The starting design is a 119-residue nanobody, modelled against a Sporosarcina protein annotated as ubiquitin. All structures and binding effects here are model predictions, not experimental findings.

Target sequence: MYVEVTIDVKKYGAEEFDLRLSDLHTLKKLIDIAWQVRSISEKQREGHWIRVVNKNKAYPGYLTLAECGITTGDRVEVM

Starting nanobody: QVQLVESGGGLVQAGGSLRLSCTASGRTLNNAAWAWFRQAPGKEREFLATVSSSGGRTYYMDSVKGRFTISRDKGKNTVYLQMDSLKPEDTAVYYCTAVDFDYNLEQYWGQGTQVTVSS

Predicted starting complex, target first:
């Protein structure tokens, strides 16, 4: 199922953006897209953690969006 | 300064069990997610299992699901990994990590504990 989320990459000096993707993708894939979209050159942190800001929960990059319960309208912060 | 210390590793026969512990010191991690990783010689660290800060929800990689159980004791600032039905391929250094939501999403790693599974 497709979801639309806001990707927060402020920790890396980049502007947030909205992304529409399948919830069967891993969080690592979401982060890879963010790195590509915003041309981030820093190395991704080990574990590839994200925080679902509006739910205040963090998950490692090896889980899918579906496994984390991420849905349209969620805001995710890359750690 | 937060430090994570793993314990409970050792030598065990295939089919056996071990329970790993990871305790945080320096500060109580009241609002953190915890995870276990492992690293076999010459390989990258492999994610195994995580437990969320709220609700105690757990997630496992397929390679360990049904054999490993992650649990948390908030009163002791400690997370556990119960490892059952151990196989020689489970031989690795096991690492604990925690992500602290209250401190700018700081991530802490332990120094690791060796688990060796003999045939």
């Amino acid at each position: 199922m497709y979801v639309e989320v806001t990707i927060d990459v402020k920790k890396y000096g980049a502007e947030e953006f909205d992304l529409r993707l399948s919830d069967l993708h891993t969080l690592k894939k979401l982060i890879d897209i963010a790195w590509q979209v915003r041309s981030i050159s820093e190395k991704q942190r080990e574990g590839h953690w994200i925080r679902v800001v509006n739910k205040n929960k963090a998950y490692p990059g090896y889980l899918t969006l579906a496994e984390c319960g991420i849905t349209t309208g969620d805001r995710v912060e890359v750690m | 300064q937060v430090q994570l210390v793993e314990s409970g590793g050792g030598l065990v026969q295939a089919g056996g069990s071990l329970r790993l512990s990871c305790t945080a010191s320096g500060r109580t991690l009241n609002n953190a997610a915890w995870a276990w990783f492992r690293q076999a010689p010459g390989k990258e660290r492999e994610f195994l299992a995580t437990v969320s800060s709220s609700g105690g929800r757990t997630y496992y990689m397929d390679s360990v699901k049904g054999r490993f159980t992650i649990s948390r004791d908030k009163g002791k600032n400690t997370v556990y990994l119960q490892m059952d039905s151990l196989k020689p391929e489970d031989t690795a250094v096991y690492y604990c990590t925690a992500v602290d939501f209250d401190y700018n999403l700081e991530q802490y790693w332990g120094q690791g504990t060796q688990v060796t599974v003999s045939s």

Residues are numbered sequentially along each chain, without an antibody numbering scheme. The binder's Ala33 and Ala35 in CDR1 and Val99 in CDR3 gather around the target's Trp49. Also in CDR3, Phe101 lies across target Asn56, Lys57 and Ala58, and Leu105 meets target Arg51 and Met79. From CDR2, the binder's Tyr59 reaches target Tyr59, Leu63 and Glu67. The framework takes part too: Phe37 and Phe47 both touch target Tyr62, and the binder's Arg45 forms a salt bridge with target Glu46. Each variant is built on the working design, the best so far, and compared with it.

What does V99I do in the binder's CDR3? It comes out behind in the prediction. Val99 rests against target Trp49 and Met79, and isoleucine keeps its branched, nonpolar character while adding a carbon. The variant has no reliable pose, so crowding is only a possible explanation.

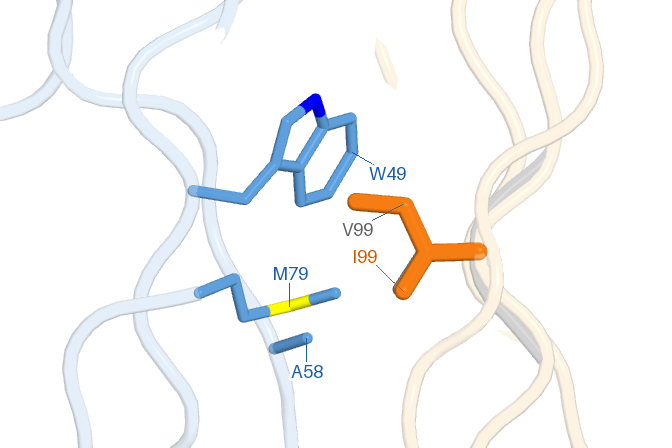
V99I laid onto the earlier design's pose near target Trp49, Ala58 and Met79, with the old side chain gray, the new one orange and the target's residues blue. Only one of the repeated predictions is pictured each time, with dashes for its possible hydrogen bonds; the text counts only contacts that most of the models share.

How does A33T, in CDR1, compare? Predicted affinity is lower. The methyl group of the binder's Ala33 touches target Trp49, and threonine brings extra bulk and a hydroxyl to that spot. The model cannot place this variant with confidence, but the space may suit only a small side chain.

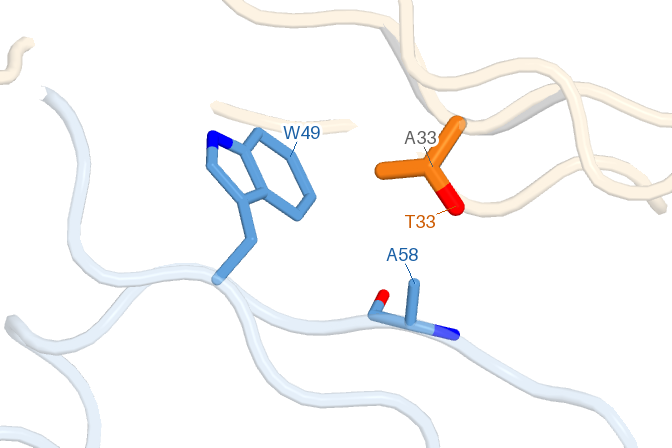
A33T laid onto the earlier design's pose, beside target Trp49 and Ala58.

What follows from Y59T in CDR2? The modelled interaction gets weaker. The binder's tyrosine contacts target Tyr59, Leu63 and Glu67 and hydrogen-bonds to the Glu67 backbone. Threonine is probably too short to span this patch, though no dependable pose emerges to confirm it.

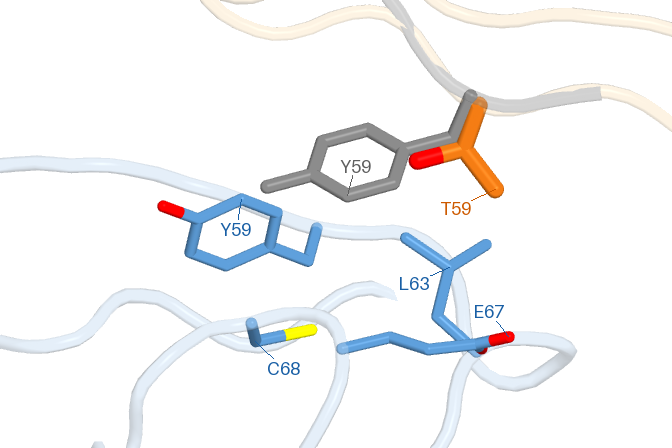
Y59T laid onto the earlier design's pose, with target Tyr59, Leu63, Glu67 and Cys68.

How does S52L + L105P, spanning CDR2 and CDR3, fare? It comes out far ahead in the prediction and becomes the working design. The binder's Ser52 has no steady partner, whereas leucine settles against target Tyr59, a suitable aromatic surface for a nonpolar side chain. Pro105 only grazes target Lys11, Arg51 and Met79, the latter two being the old leucine's partners, but its ring may stiffen the loop. The binder's Arg57 also gains a hydrogen bond to the target's Glu67 backbone. Since the changes arrive together, neither can take the credit alone.

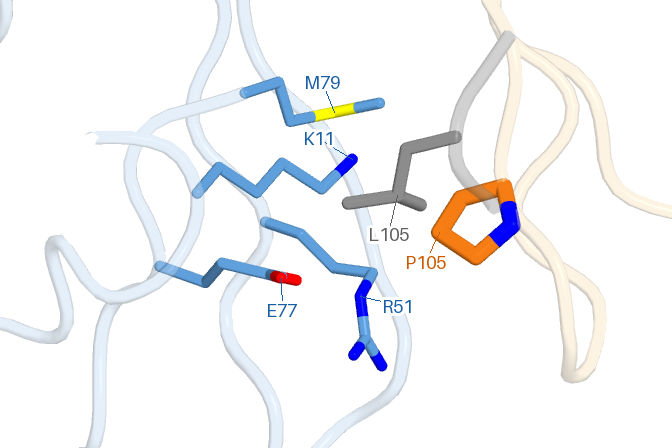
L105P with target Lys11, Arg51, Glu77 and Met79.

What happens with V99I + Q107E, both in CDR3? Predicted affinity is much lower, and the pose is uncertain. The binder's Gln107 hydrogen-bonds to the backbone of target Glu46, whereas glutamate lacks the amide donor and could put a negative charge near that acidic residue. V99I is already unfavorable alone in the starting design, so the glutamate's share is unknown.

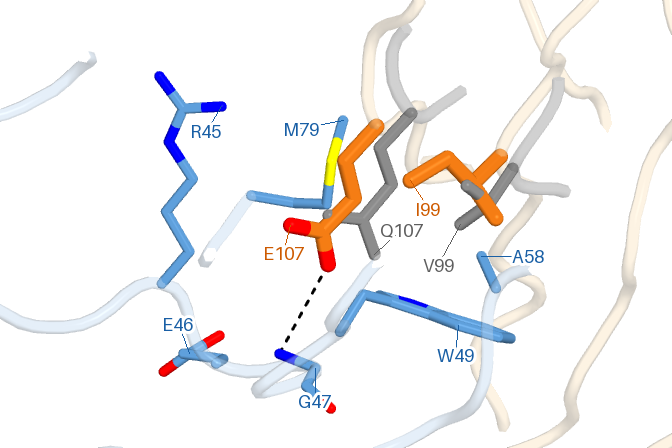
V99I + Q107E with target Arg45, Glu46, Gly47, Trp49, Ala58 and Met79.

What is the effect of Y59N in CDR2? The variant is far inferior by the score. Asparagine still touches target Leu63 but loses the tyrosine's contact with Glu67, and new contacts elsewhere with target Trp49 and Ala58 do not compensate. Together with the threonine result, this suggests that the position needs the reach and broad face of a ring.

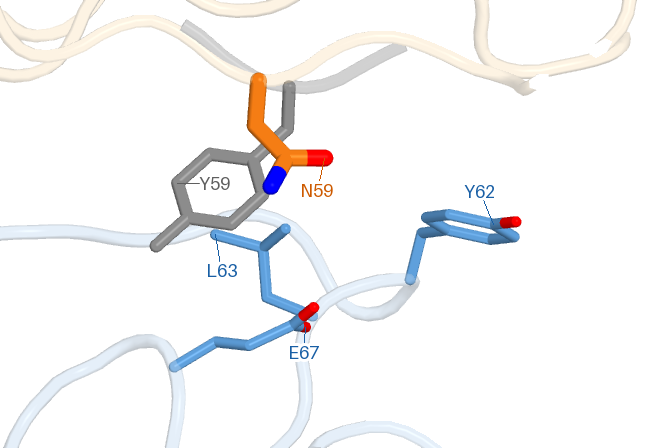
Y59N with target Tyr62, Leu63 and Glu67.

Where does F101L, in CDR3, leave the design? The modelled interaction gets much stronger, and this variant becomes the working design. Leucine keeps the phenylalanine's contacts with target Arg51, Asn56 and Lys57, gives up Ala58, and adds a hydrogen bond from its backbone to Asn56. The binder's Val99 now reaches target Ala58, and its Thr97 touches and hydrogen-bonds to target Trp49. The smaller side chain may let the loop seat better, even though binder Arg45 and Gln107 lose their polar links to target Glu46.

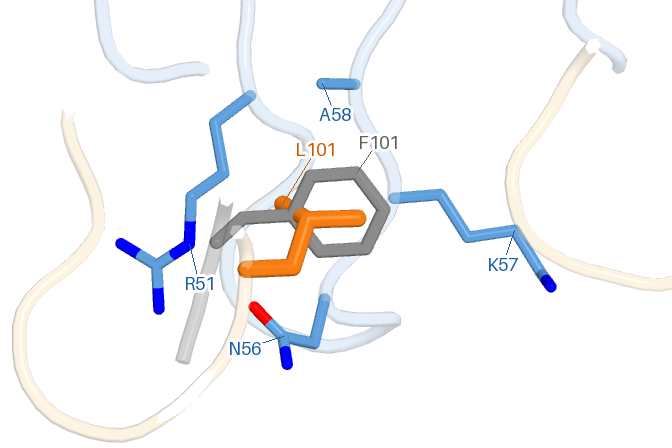
F101L with target Arg51, Asn56, Lys57 and Ala58.

What does P105G do in the same loop? Predicted affinity falls. In this working design the binder's Pro105 leans on target Arg51; glycine loses that contact and makes a backbone hydrogen bond to target Arg45. The links to target Glu46 return, but binder Thr97 leaves Trp49 and Val99 leaves Ala58. A more flexible loop may hold that arrangement less well.

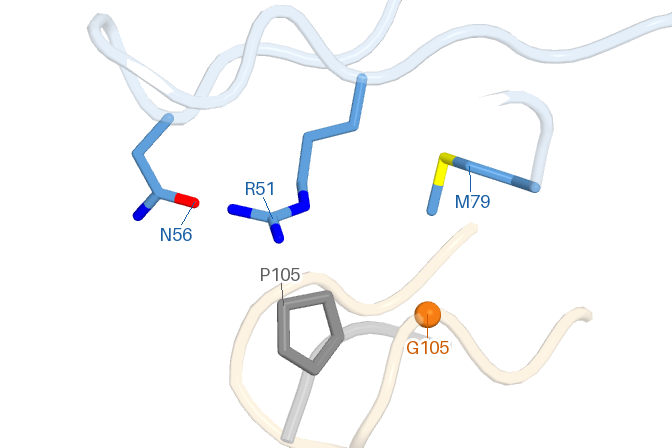
P105G with target Arg51, Asn56 and Met79.

How does T50V, in CDR2, compare? It is about level in the prediction, so the working design stays. Valine has nearly the shape of threonine and touches target Pro60 just as it does, suggesting that the hydroxyl matters little. The hydrogen bond between binder Thr97 and target Trp49 disappears without evident cost.

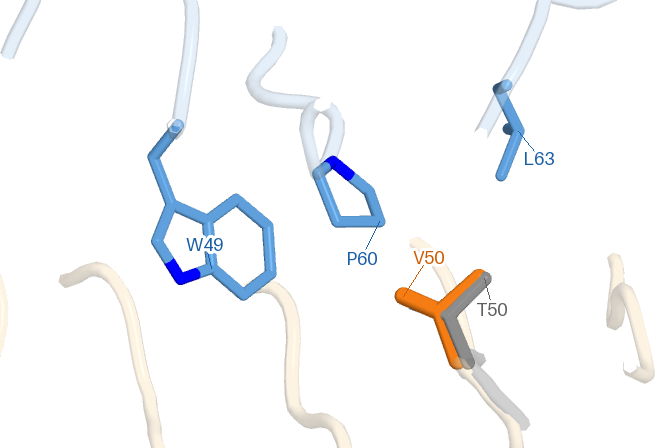
T50V with target Trp49, Pro60 and Leu63.

What comes of S54V + P105Q, in CDR2 and CDR3? The modelled interaction gets much weaker. The binder's Ser54 hydrogen-bonds to target Lys57, which valine's side chain cannot do, and Val54 finds no steady partner. Gln105 keeps the contact with target Arg51, but binder Glu106 loses its salt bridge to target Arg45. Either change could be responsible.

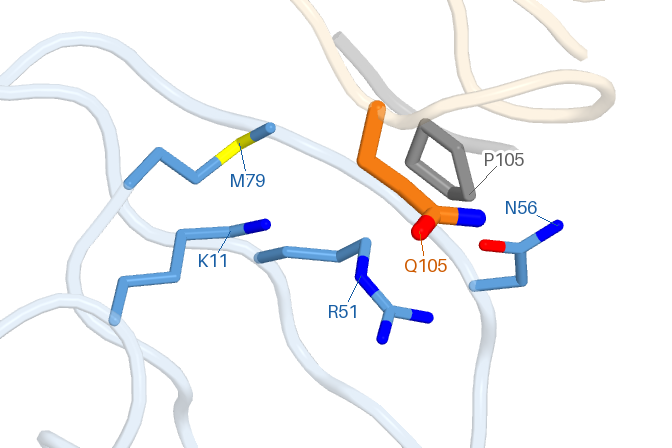
P105Q with target Lys11, Arg51, Asn56 and Met79.

What happens with T50R in CDR2? It comes out far behind in the prediction. In place of threonine's contact with target Pro60, arginine lies against Tyr62, hydrogen-bonds to its backbone and forms a salt bridge with Glu67. These attractive contacts belong to a different pose, however. The long, charged side chain probably does not fit where threonine and valine do.

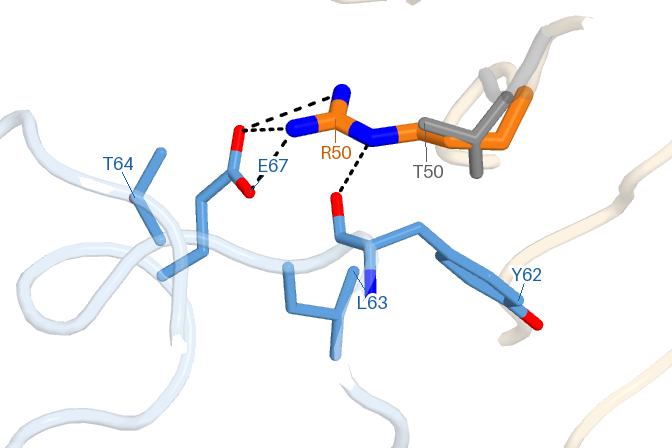
T50R with the old binder laid onto the new pose, showing target Tyr62, Leu63, Thr64 and Glu67.

How does A33L, in CDR1, fare? Predicted affinity is much lower. Leucine keeps alanine's contact with target Trp49 and adds Ala58, but its neighbors rearrange: binder Thr97 loses Trp49 while Phe37 and Gln107 pick it up, and binder Tyr59 no longer rests on target Glu67. As with threonine here, extra bulk seems to disturb the fit around the tryptophan.

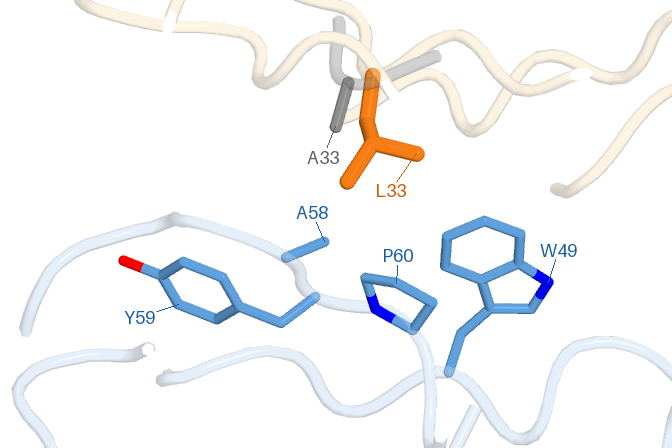
A33L with target Trp49, Ala58, Tyr59 and Pro60.

What is the effect of V99D + L101S in CDR3? The variant is far inferior by the score, and the model settles on no trustworthy pose. Aspartate puts a charge where the binder's Val99 meets nonpolar target Trp49, Ala58 and Met79. Serine removes most of the side chain that covers target Arg51, Asn56 and Lys57. Both are plausible costs, and this variant cannot separate them.

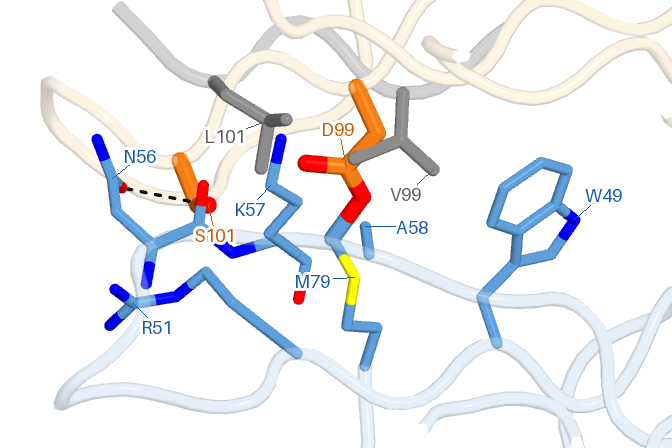
V99D + L101S with target Trp49, Arg51, Asn56, Lys57, Ala58 and Met79.

What does P105S do in CDR3? The modelled interaction weakens. Where proline simply leans on target Arg51, serine hydrogen-bonds to it and also touches Met79. Yet binder Thr97 loses target Trp49, and the Leu101 backbone loses its bond to target Asn56. The local gain appears to come at the expense of the rest of the loop.

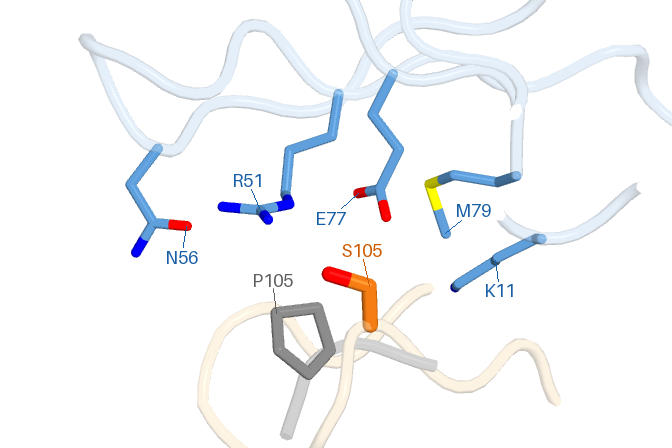
P105S with target Lys11, Arg51, Asn56, Glu77 and Met79.

How does P105D compare at the same position? It falls far behind in the prediction. Aspartate forms salt bridges with target Lys11 and Arg51, but it also sits near the like charge of target Glu77 and against nonpolar Met79. Binder Thr97 again leaves target Trp49, and binder Tyr59 loses its hydrogen bond to the target's Glu67 backbone. Repulsion and the cost of stripping water from a charge may outweigh the new pairings.

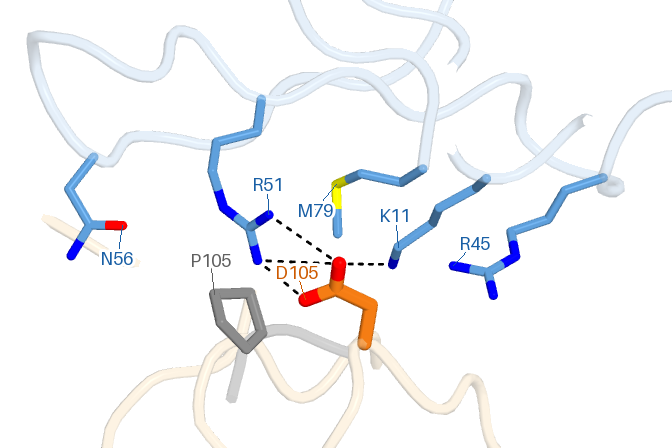
P105D with target Lys11, Arg45, Arg51, Asn56 and Met79.

What follows from Q107Y in CDR3? Predicted affinity is essentially unchanged, and glutamine is kept. The binder's Gln107 touches target Arg45; tyrosine does too, while adding hydrogen bonds to Arg45 and the Glu46 backbone and contacts with Trp49 and Met79. There is evidently room for a ring, but the contacts do not explain why it brings no gain.

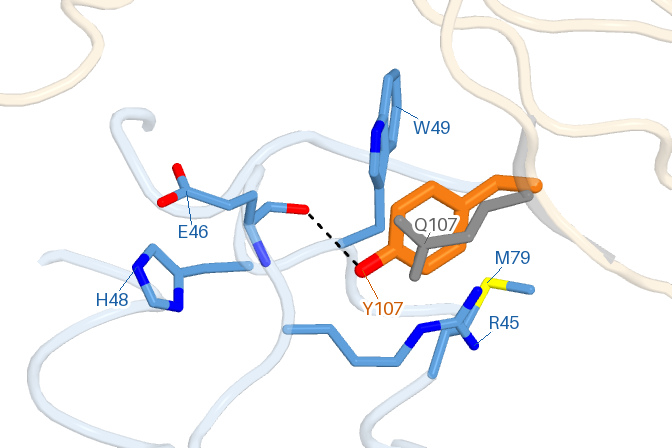
Q107Y with target Arg45, Glu46, His48, Trp49 and Met79.

How does T97F + P105I, both in CDR3, fare? It scores about the same, leaving the working design in place. Phe97 keeps threonine's contact with target Trp49 without the hydrogen bond, and Ile105 rests on target Arg51 as proline does. The binder's Tyr59 trades target Glu67 for a hydrogen bond to the Tyr62 backbone. Nonpolar replacements seem tolerated here as a pair, though one could be offsetting the other.

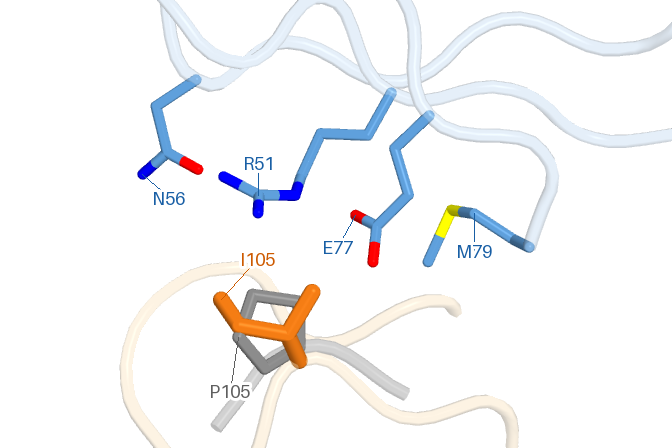
P105I with target Arg51, Asn56, Glu77 and Met79.

What happens with L101I in CDR3? The variant is inferior by the score. Isoleucine retains target Arg51, Lys57 and the backbone hydrogen bond to Asn56, but it no longer nestles against Asn56. Binder Glu106 and Gln107 also let go of target Arg45. The two side chains are isomers, so branching closer to the backbone probably fits this site less well.

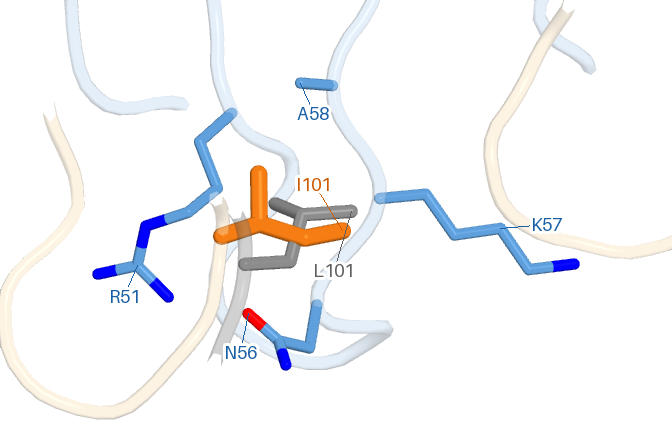
L101I with target Arg51, Asn56, Lys57 and Ala58.

What comes of S54R + L101I, in CDR2 and CDR3? Predicted affinity is much lower. Arg54 only brushes target Lys57, replacing serine's hydrogen bond with a like charge. Ile101 touches target Asn56 and Lys57 but loses Arg51 and the backbone hydrogen bond, and binder Val99 loses target Met79. The drop exceeds that of L101I alone, suggesting that arginine adds a cost of its own.

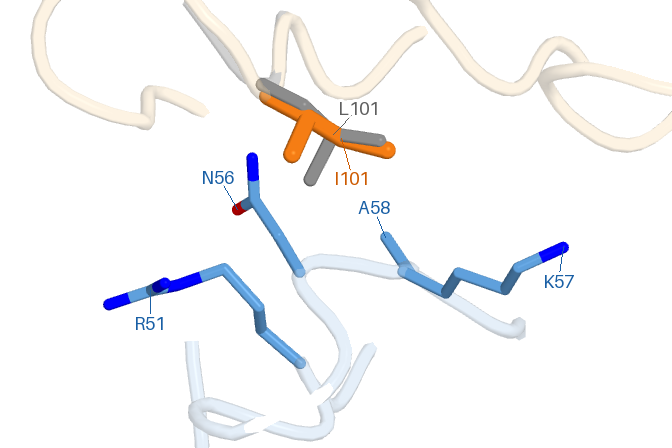
L101I in the paired variant, with target Arg51, Asn56, Lys57 and Ala58.

The best design overall carries S52L + F101L + L105P. It comes out far ahead of the start in the prediction, with a confidently modelled interface.

Final nanobody: QVQLVESGGGLVQAGGSLRLSCTASGRTLNNAAWAWFRQAPGKEREFLATVLSSGGRTYYMDSVKGRFTISRDKGKNTVYLQMDSLKPEDTAVYYCTAVDLDYNPEQYWGQGTQVTVSS

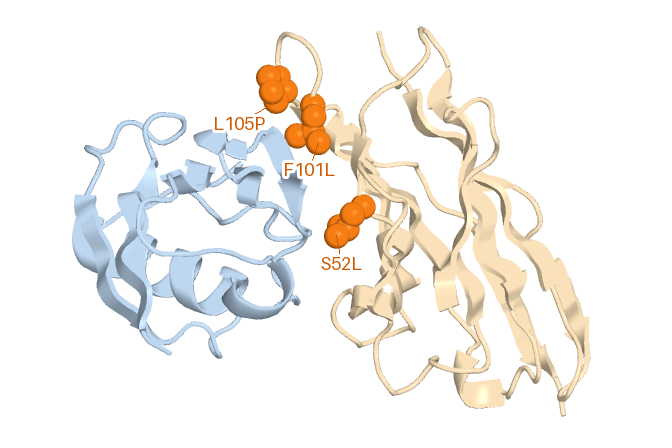
The whole final complex, with the target pale blue, the binder pale orange and the side chains that differ from the start as orange spheres.

The predictions favor a close, mostly nonpolar fit around target Trp49, with small alanine at binder position 33 and valine at 99, alongside Ala35. Leucine at binder position 101 suits target Arg51, Asn56 and Lys57 better than phenylalanine or isoleucine does. At 105 they favor proline over glycine, serine or aspartate, while isoleucine holds level in combination with Phe97.

In the binder's CDR2, the predictions favor tyrosine at 59 for target Leu63 and Glu67, and compact threonine or valine at 50 for target Pro60. Leucine at 52, against target Tyr59, is supported as a pair with Pro105, and serine at 54 seems worth keeping for its hydrogen bond to target Lys57. Framework Phe37 and Phe47 cover target Tyr62 in the final model but are untested, and binder position 107 accepts glutamine or tyrosine.

The changes to avoid are extra bulk at binder positions 33 and 99, short side chains at 59, arginine at 50 and aspartate at 105, and probably charges at 54 and 99. On this target, the predictions favor preserving the overall fit over adding salt bridges or hydrogen bonds that unsettle it.